A loop tryptophan, met by side chains from both ends of the binder, is the landmark of this site on a TNT domain-containing protein from Nocardia. The binder is a helical miniprotein of 67 residues. All structures and outcomes described here are computed predictions, untested by experiment.

Target sequence, possibly a single domain of the protein: MGSAVPAEPFFPGSSGSGSAAPNEPCRPGTPDIAPETTTFYDADRQYLGPDPLPEQPPVAPLLPGYQRFGALDADAFVAKYRTDEGWWIYPPDDGFEVLNGEPVRYEEVLSPGERLDRFGYAGGAFLAPQGDSFAERALPPQNLNTPSGTPLSNYHQYCVLESFRVDAGPIAAWFEQPGGGTQYKLESSYLPEAGQALSVTWLLDNGYLVEERPTGTDAP

Starting binder: QAKRAKMTAAIREKAFSILRDDDRRYRRLKALENGITDFEGVDKLDDVNEDDYTEDELLTIYMTSQY

Structure prediction before any mutation:
């Protein structure tokens, strides 16, 4: 009964935020470059992702519950989610879950010290709270490939330096994944100075975000 | 059957633009880690050799930057 500090509620499996100390100031850090993916689920269809799946942090802890094609086989998955021209078919409404015919999204302010992450190059408009499982993001398996010169699965962690507004909301089920994680979508009306250049890259170049080194992956 | 996108000059050019932006950003991050905030010299470096990339790699670069 004489505890000096009450225990805080802890959601290690729910939040997935076991990274750098939350709410501390941002600490710029260069992630380690990982070996390029050379063994694929299907060498002729490399967009179906690596096999084996990544086995190292920070990516492996995000993979519990992930089934590459859900209940489909590979050919059915490709038939459902790729055009005849070879592009992924993404969900409507920017991928936000739909309730009663309307996408569930709301304005949210991301504040200094908040930690975010992303699987992919920074040219896009989507971020997530750091640590959501891969299955909750409803991404195609291609995002688990490690391109030459990138961290494992091209996975990046970011820290907010200056406040900005986003559209936020739950991710719709897609790519045979359950979704249900949170996505933050950049919206030009909230950052009109970016114009058509608005992207994670723009945020990094303009002092809104900085990349951090994932914990547990310290370079020797 | 493979349903792989056809490489065009526009896709190739965009993929290398993405790659070069990424390369510049890593060099800026490294500079910032060392307390350097004037990026003029760092921004002019270019270590990308276009001959090192296959079409499959370029398509991955292109597609994983979109969302």
């Amino acid at each position: 009964m004489g505890s000096a500090v009450p225990a805080e509620p802890f959601f290690p499996g729910s939040s997935g935020s076991g990274s750098a100390a939350p709410n501390e100031p941002c600490r710029p850090g260069t992630p380690d470059i990982a070996p390029e993916t050379t063994t694929f689920y299907d060498a002729d269809r490399q967009y179906l992702g690596p096999d084996p799946l990544p086995e190292q942090p920070p990516v492996a802890p995000l993979l519990p519950g992930y089934q590459r094609f859900g209940a489909l086989d590979a050919d059915a998955f490709v038939a459902k989610y790729r055009t005849d021209e070879g592009w992924w078919i993404y969900p409507p409404d920017d991928g936000f879950e739909v309730l009663n015919g309307e996408p569930v999204r709301y304005e949210e302010v991301l504040s200094p010290g908040e930690r975010l992450d992303r699987f992919g190059y920074a040219g896009g408009a989507f971020l997530a709270p750091q640590g959501d499982s891969f299955a909750e993001r409803a991404l195609p398996p291609q995002n688990l490939n490690t391109p030459s010169g990138t961290p494992l699965s091209n996975y990046h962690q970011y820290c907010v330096l200056e406040s900005f507004r986003v559209d936020a909301g739950p991710i719709a089920a897609w790519f045979e994944q359950p979704g249900g994680g949170t996505q933050y979508k950049l919206e030009s009306s909230y950052l009109p100075e970016a114009g058509q250049a608005l992207s994670v890259t723009w945020l990094l170049d303009n002092g809104y975000l900085v990349e951090e080194r994932p914990t547990g992956t310290d370079a020797p | 059957q493979a349903k792989r996108a056809k490489m065009t000059a526009a896709i190739r050019e965009k993929a290398f633009s993405i790659l070069r932006d990424d390369d510049r950003r890593y060099r800026r991050l490294k500079a910032l880690e060392n307390g350097i905030t004037d990026f003029e010299g760092v921004d002019k470096l270019d270590d990308v050799n276009e001959d090192d990339y296959t079409e499959d790699e370029l398509l991955t670069i292109y597609m994983t930057s979109q969302y």

The binder's N-terminal loop lies against target Tyr47, Arg82 and Trp87. Its helix 1 runs past target Tyr121 toward Thr30, while helix 3 meets target Trp87, Tyr121 and Gln142. Each variant is built on and compared with the baseline, the best design so far.

## Variant 1: R28L, L29Y

R28L and L29Y, neighbours in helix 1, are together predicted to be severely damaging. Binder Arg28 loses its salt bridge to target Asp205, which leucine cannot form, and Tyr29 fails to keep the leucine's contacts with target Gly29, Thr30 and Glu211. The binder adopts a different pose, possibly because these adjacent footholds disappear together.

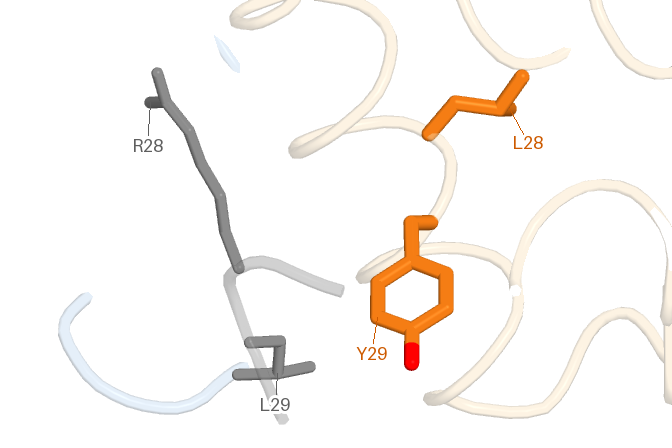
R28L and L29Y, with the old binder overlaid on the new pose; old side chains are gray, new ones orange and target residues blue, though none is near enough to draw here. Each close-up shows one of several predicted models, with close polar atoms joined by dashes; the text goes by what most predictions agree on, which may be fewer bonds.

## Variant 2: L32I, E57H

With L32I in helix 1 and E57H in helix 3, the modelled interface deteriorates sharply. Isoleucine still touches target Pro28, and histidine replaces a like-charge approach to target Glu36 with a hydrogen bond. These seemingly harmless contacts do not explain the result.

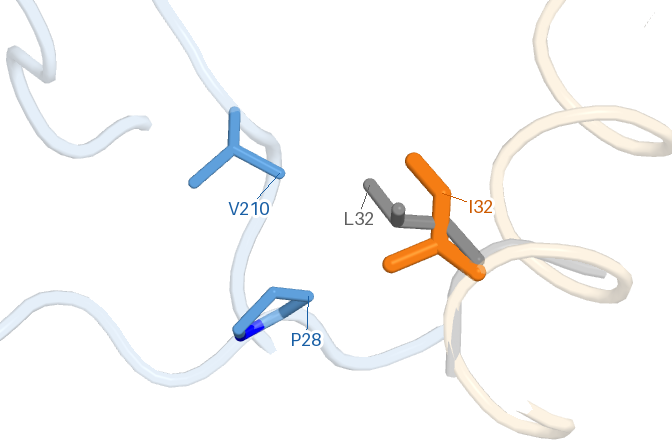
L32I beside target Pro28 and Val210.

## Variant 3: E33I, L59I

Pairing E33I with L59I is predicted to be highly damaging. In helix 1, binder Glu33 hydrogen-bonds to target Thr30, whereas isoleucine offers only nonpolar contact with target Pro28 and Gly29. Position 59 in helix 3 is marginal to the interface, so the lost hydrogen bond is a plausible, though unisolated, cause.

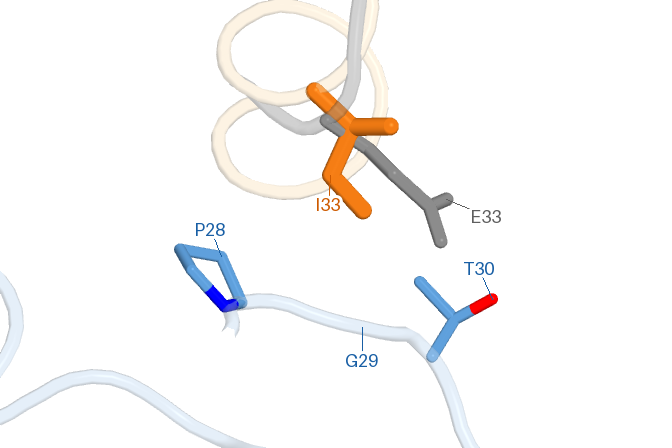
E33I with target Pro28, Gly29 and Thr30.

## Variant 4: A2Q, D22I

A2Q and D22I are jointly predicted to be advantageous, and both enter the baseline. In the binder's N-terminal loop, Gln2 keeps the backbone hydrogen bond to target Tyr47 and also reaches target Arg45. In helix 1, Ile22 meets target Tyr121 as aspartate did, with a hydrophobic surface that may suit the ring. The salt bridge to target Asp205 passes from binder Arg28 to Arg25.

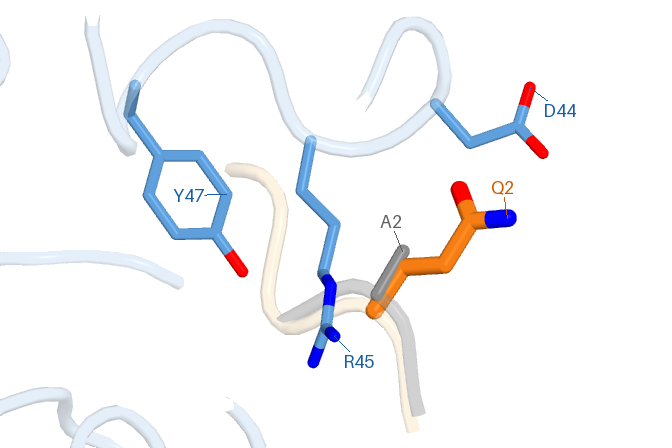
A2Q near target Asp44, Arg45 and Tyr47.

## Variant 5: Q2S, M63F

Q2S with M63F is predicted to be tolerated, without displacing the baseline. Serine gives up target Arg45 but preserves the backbone bond to target Tyr47. In helix 3, phenylalanine rests against target Trp87 and Gln142 as methionine did. Binder Ala5 and Ile11 lose touch with that tryptophan, suggesting that the packing is merely rearranged.

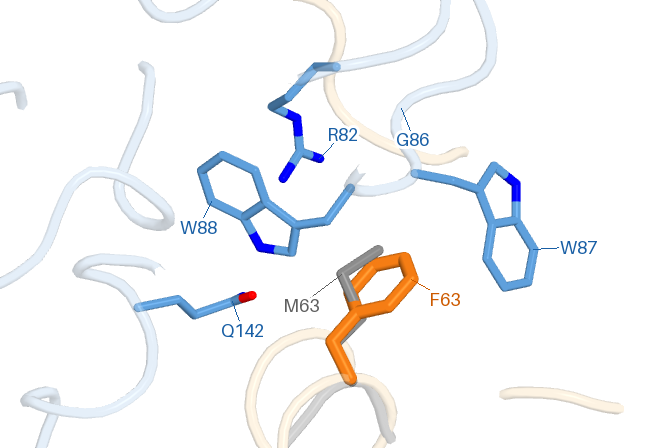
M63F among target Arg82, Trp87, Trp88 and Gln142.

## Variant 6: Q1R, E33F

Introducing Q1R and E33F is predicted to be severely damaging, and the binder can no longer be placed reliably. In the baseline, binder Gln1 only grazes target Arg45, but binder Glu33 hydrogen-bonds to target Thr30, including its backbone. A phenyl ring cannot reproduce that bonding, which may release this end of helix 1.

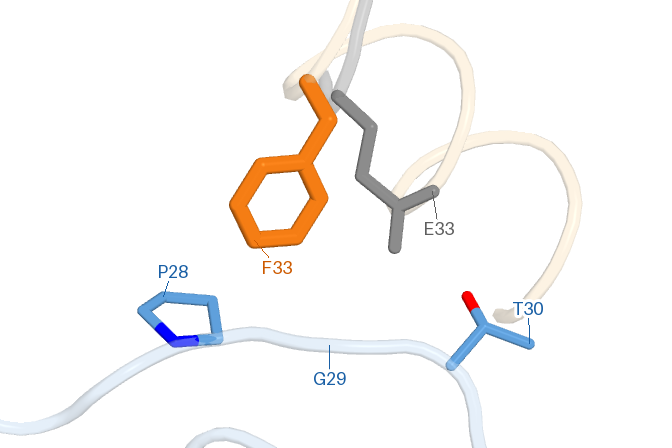
E33F with target Pro28, Gly29 and Thr30.

## Variant 7: R4G, D56S

Under R4G and D56S, the modelled interface deteriorates greatly. Binder Arg4 hydrogen-bonds to the backbone of target Asp44, whereas glycine only skims the surface, and the surrounding loop loses its bonds to target Tyr47 and Arg82. Ser56 in helix 3 stays against target Gln46 and adds a hydrogen bond, making a loosened N-terminal loop the likelier explanation.

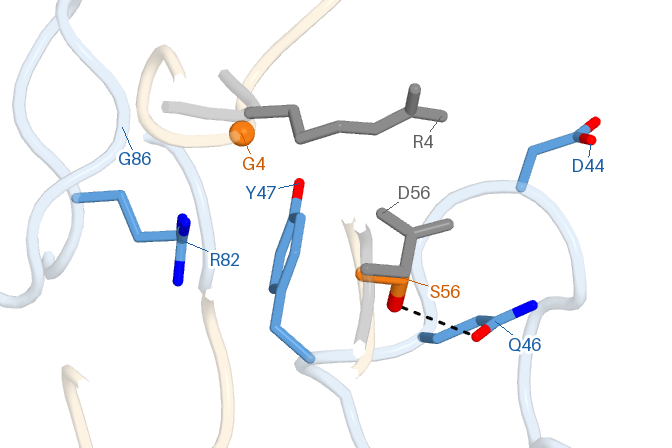
R4G and D56S with target Asp44, Gln46, Tyr47, Arg82 and Gly86.

## Variant 8: A5Y, E57R

A5Y combined with E57R is predicted to be strongly damaging, leaving the binding geometry uncertain. Binder Ala5 sits against target Gly86 and Trp87, where tyrosine may be too bulky. Arginine at binder position 57 should in principle complement target Glu36, but its separate effect is unknown.

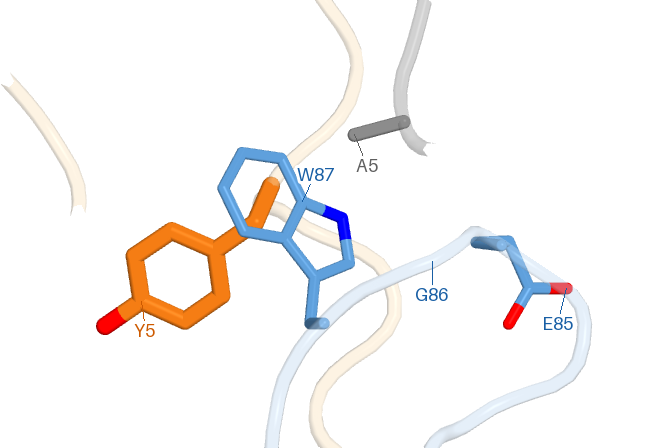
A5Y, overlaid on the earlier pose, beside target Glu85, Gly86 and Trp87.

## Variant 9: D56N, Q66Y

When helix 3 receives D56N and Q66Y, the modelled interface deteriorates. Asparagine adds a hydrogen bond to the existing contact with target Gln46. Tyrosine, like the glutamine before it, only brushes target Arg118, Gly124 and Ala125. The contacts offer no clear reason for the decline.

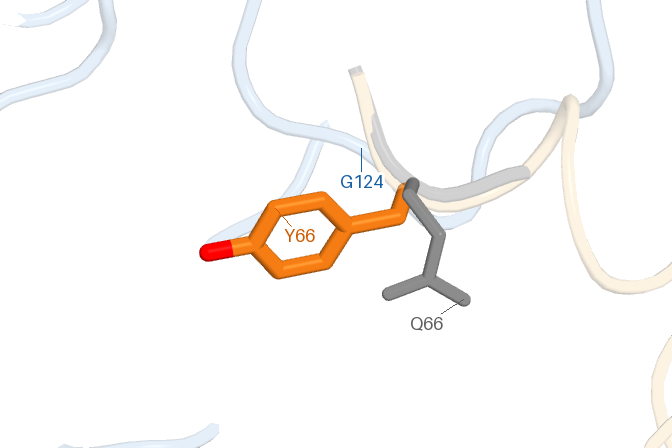
Q66Y near target Gly124.

## Variant 10: I11F, E33Q

The helix 1 changes I11F and E33Q are predicted to be damaging. Phenylalanine retains isoleucine's contact with target Trp87. Glutamine, although close to glutamate in size, loses the hydrogen bonding to target Thr30. This suggests a preference for the carboxylate, though the larger residue at binder position 11 may also contribute.

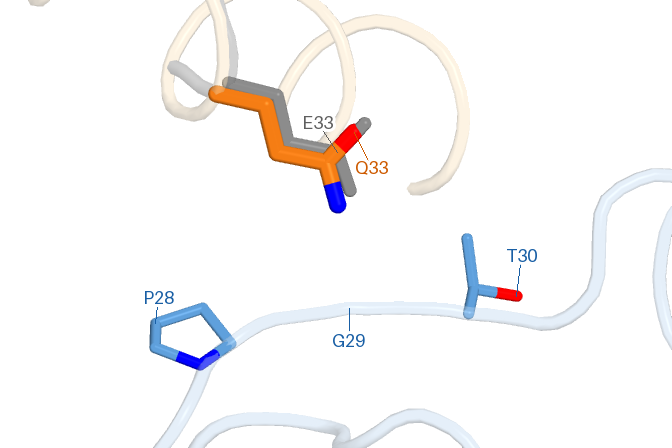
E33Q with target Pro28, Gly29 and Thr30.

## Variant 11: K30I, S65G

K30I and S65G together are predicted to be highly damaging, and no dependable pose emerges. In the baseline, binder Lys30 leans on target Thr30, and binder Ser65 makes backbone hydrogen bonds to target Arg118 and Gly124. Glycine could still form these, but its flexibility may unsettle the end of helix 3 that presents them.

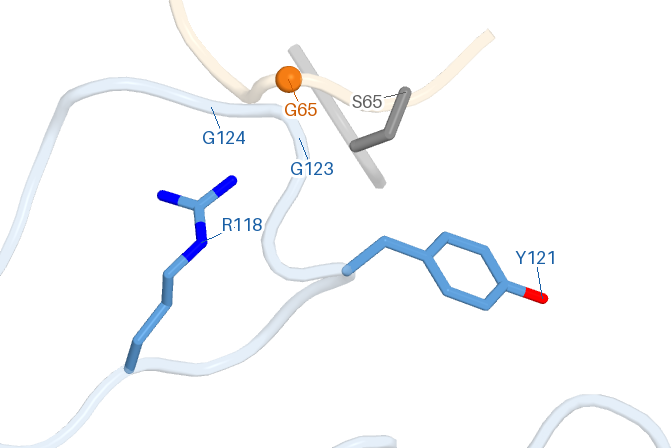
S65G among target Arg118, Tyr121, Gly123 and Gly124.

## Variant 12: R25Y, I61Y

With R25Y and I61Y, the modelled interface deteriorates markedly. In helix 1, Tyr25 stays on target Leu204 and bonds to the backbone of target Glu211, but forfeits the salt bridge to target Asp205. In helix 3, Tyr61 keeps contact with target Tyr121, while binder Ile18 loses it. N-terminal backbone bonds to the target also disappear, so the added rings may disturb the wider fit.

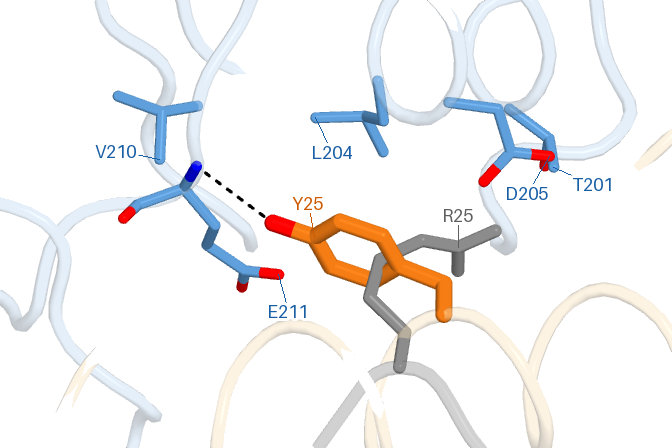
R25Y near target Thr201, Leu204, Asp205 and Glu211.

## Variant 13: I22E, M63E

With I22E and M63E, the modelled interface improves, and this variant becomes the baseline. Binder Glu63 preserves methionine's packing against target Trp87 and Gln142, adding a hydrogen bond to the latter and a salt bridge to target Arg82. Binder Glu22 remains on target Tyr121 and bonds to the backbone of target Ala122.

Glutamate may suit both sites because its methylenes pack while its carboxylate reaches a polar partner, although neither change is tested alone. The gain comes despite binder Glu22 approaching the like charge of target Glu211, and binder Tyr26 losing hydrogen bonds to target His156 and Glu211.

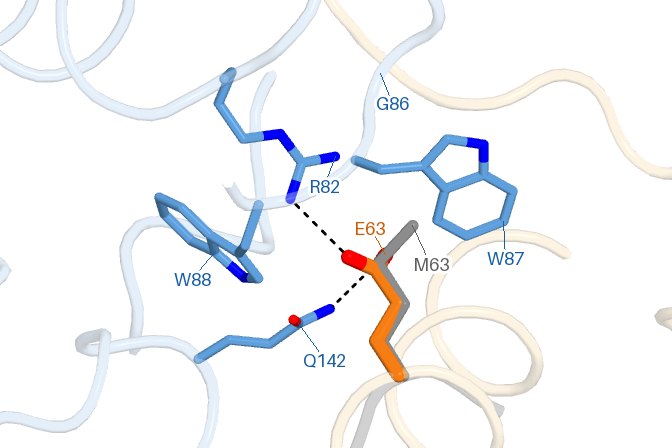
M63E among target Arg82, Trp87, Trp88 and Gln142.

## Variant 14: L19H, T64H

L19H plus T64H is predicted to be severely damaging, with the binder's placement unresolved. Leu19 in helix 1 has no persistent target partner. Thr64 in helix 3, however, nestles against target Gln142 and Asn143 and hydrogen-bonds to target Arg118, Tyr121 and Asn154. An imidazole ring may not fit such close surroundings.

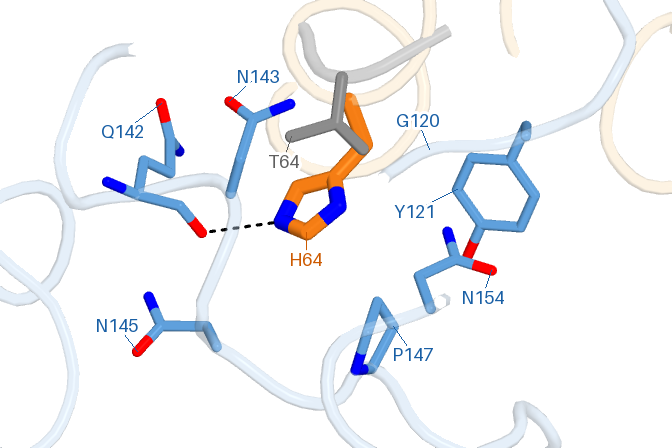
T64H among target Tyr121, Gln142, Asn143 and Asn154.

## Variant 15: E57D, Y67R

E57D and Y67R leave the modelled interface about as good as before and are not retained. The shorter binder Asp57 keeps contact with target Pro147 while avoiding target Glu36. At the binder's C terminus, arginine lies against target Tyr90 and Phe126 as tyrosine did, with added backbone bonds to target Ala125 and Phe126. Binder Tyr53 loses its bond to target Ser148, perhaps offsetting these gains.

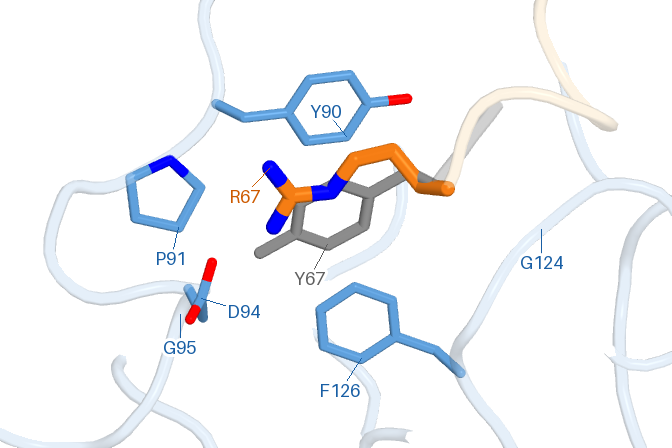
Y67R with target Tyr90, Pro91, Asp94 and Phe126.

## Variant 16: R25Y, I61R

R25Y, now paired with I61R, is predicted to be strongly damaging. Tyrosine again trades the salt bridge with target Asp205 for contact with target Glu211. Binder Arg61 hydrogen-bonds to target Tyr121 but lacks isoleucine's contact with target Pro147. The pose shifts and N-terminal contacts are lost. R25Y is shared with variant 12, but so is the removal of binder Ile61, and either could be responsible.

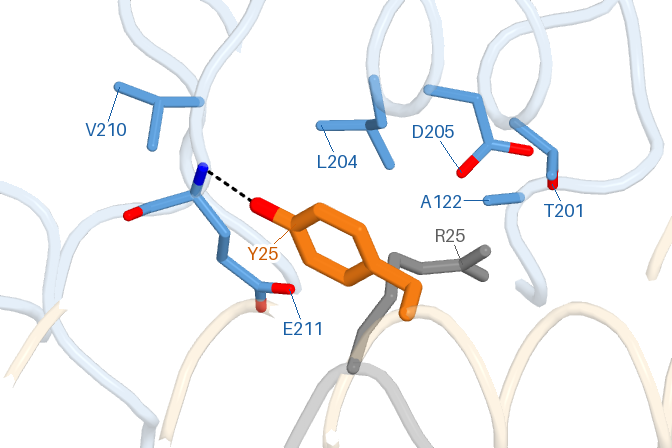
R25Y near target Ala122, Leu204, Asp205 and Glu211.

## Variant 17: Q2S, E57D

Q2S alongside E57D is predicted to be tolerated, and the baseline stands. Binder Ser2 maintains the backbone bond to target Tyr47, which apparently needs no particular side chain. Binder Asp57 avoids target Glu36, stays against target Pro147 and hydrogen-bonds to target Ser148, without an evident net benefit.

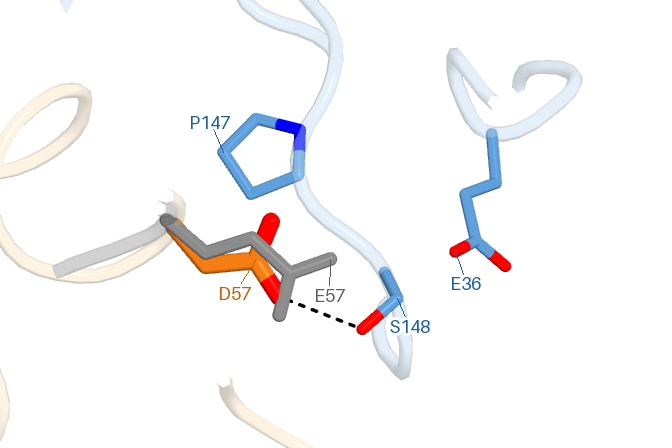
E57D with target Glu36, Pro147 and Ser148.

## The resulting design

Variant 13 is the best overall and is predicted to be far better than the start. It carries A2Q, D22E (by way of isoleucine) and M63E.

Final binder: QQKRAKMTAAIREKAFSILRDEDRRYRRLKALENGITDFEGVDKLDDVNEDDYTEDELLTIYETSQY

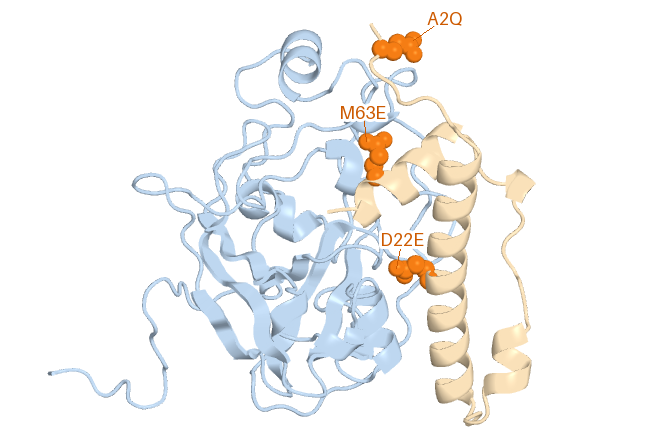
The final complex, with the target pale blue, the binder pale orange and side chains that differ from the start as orange spheres.

## What the target wants

Along binder helix 3, the predictions favor glutamate at 63, beside target Trp87 and Arg82, together with hydrophobic Ile61 and compact Thr64 and Ser65 near target Tyr121. In helix 1, they favor a residue at 22 that packs against that tyrosine, glutamate in the best design, with Arg25 facing target Asp205 and Glu33 bonding to target Thr30. The binder's N-terminal loop fares best with Arg4 and a small residue at 5.

Binder positions 2, 57 and 67 appear more forgiving, accepting serine, aspartate and arginine respectively. Because every change is paired, these preferences remain inferences. The predictions argue against rings at binder positions 5, 25 and 64, glycine at 4 or 65, larger polar residues at 61, and removing the carboxylate at 33 or 57.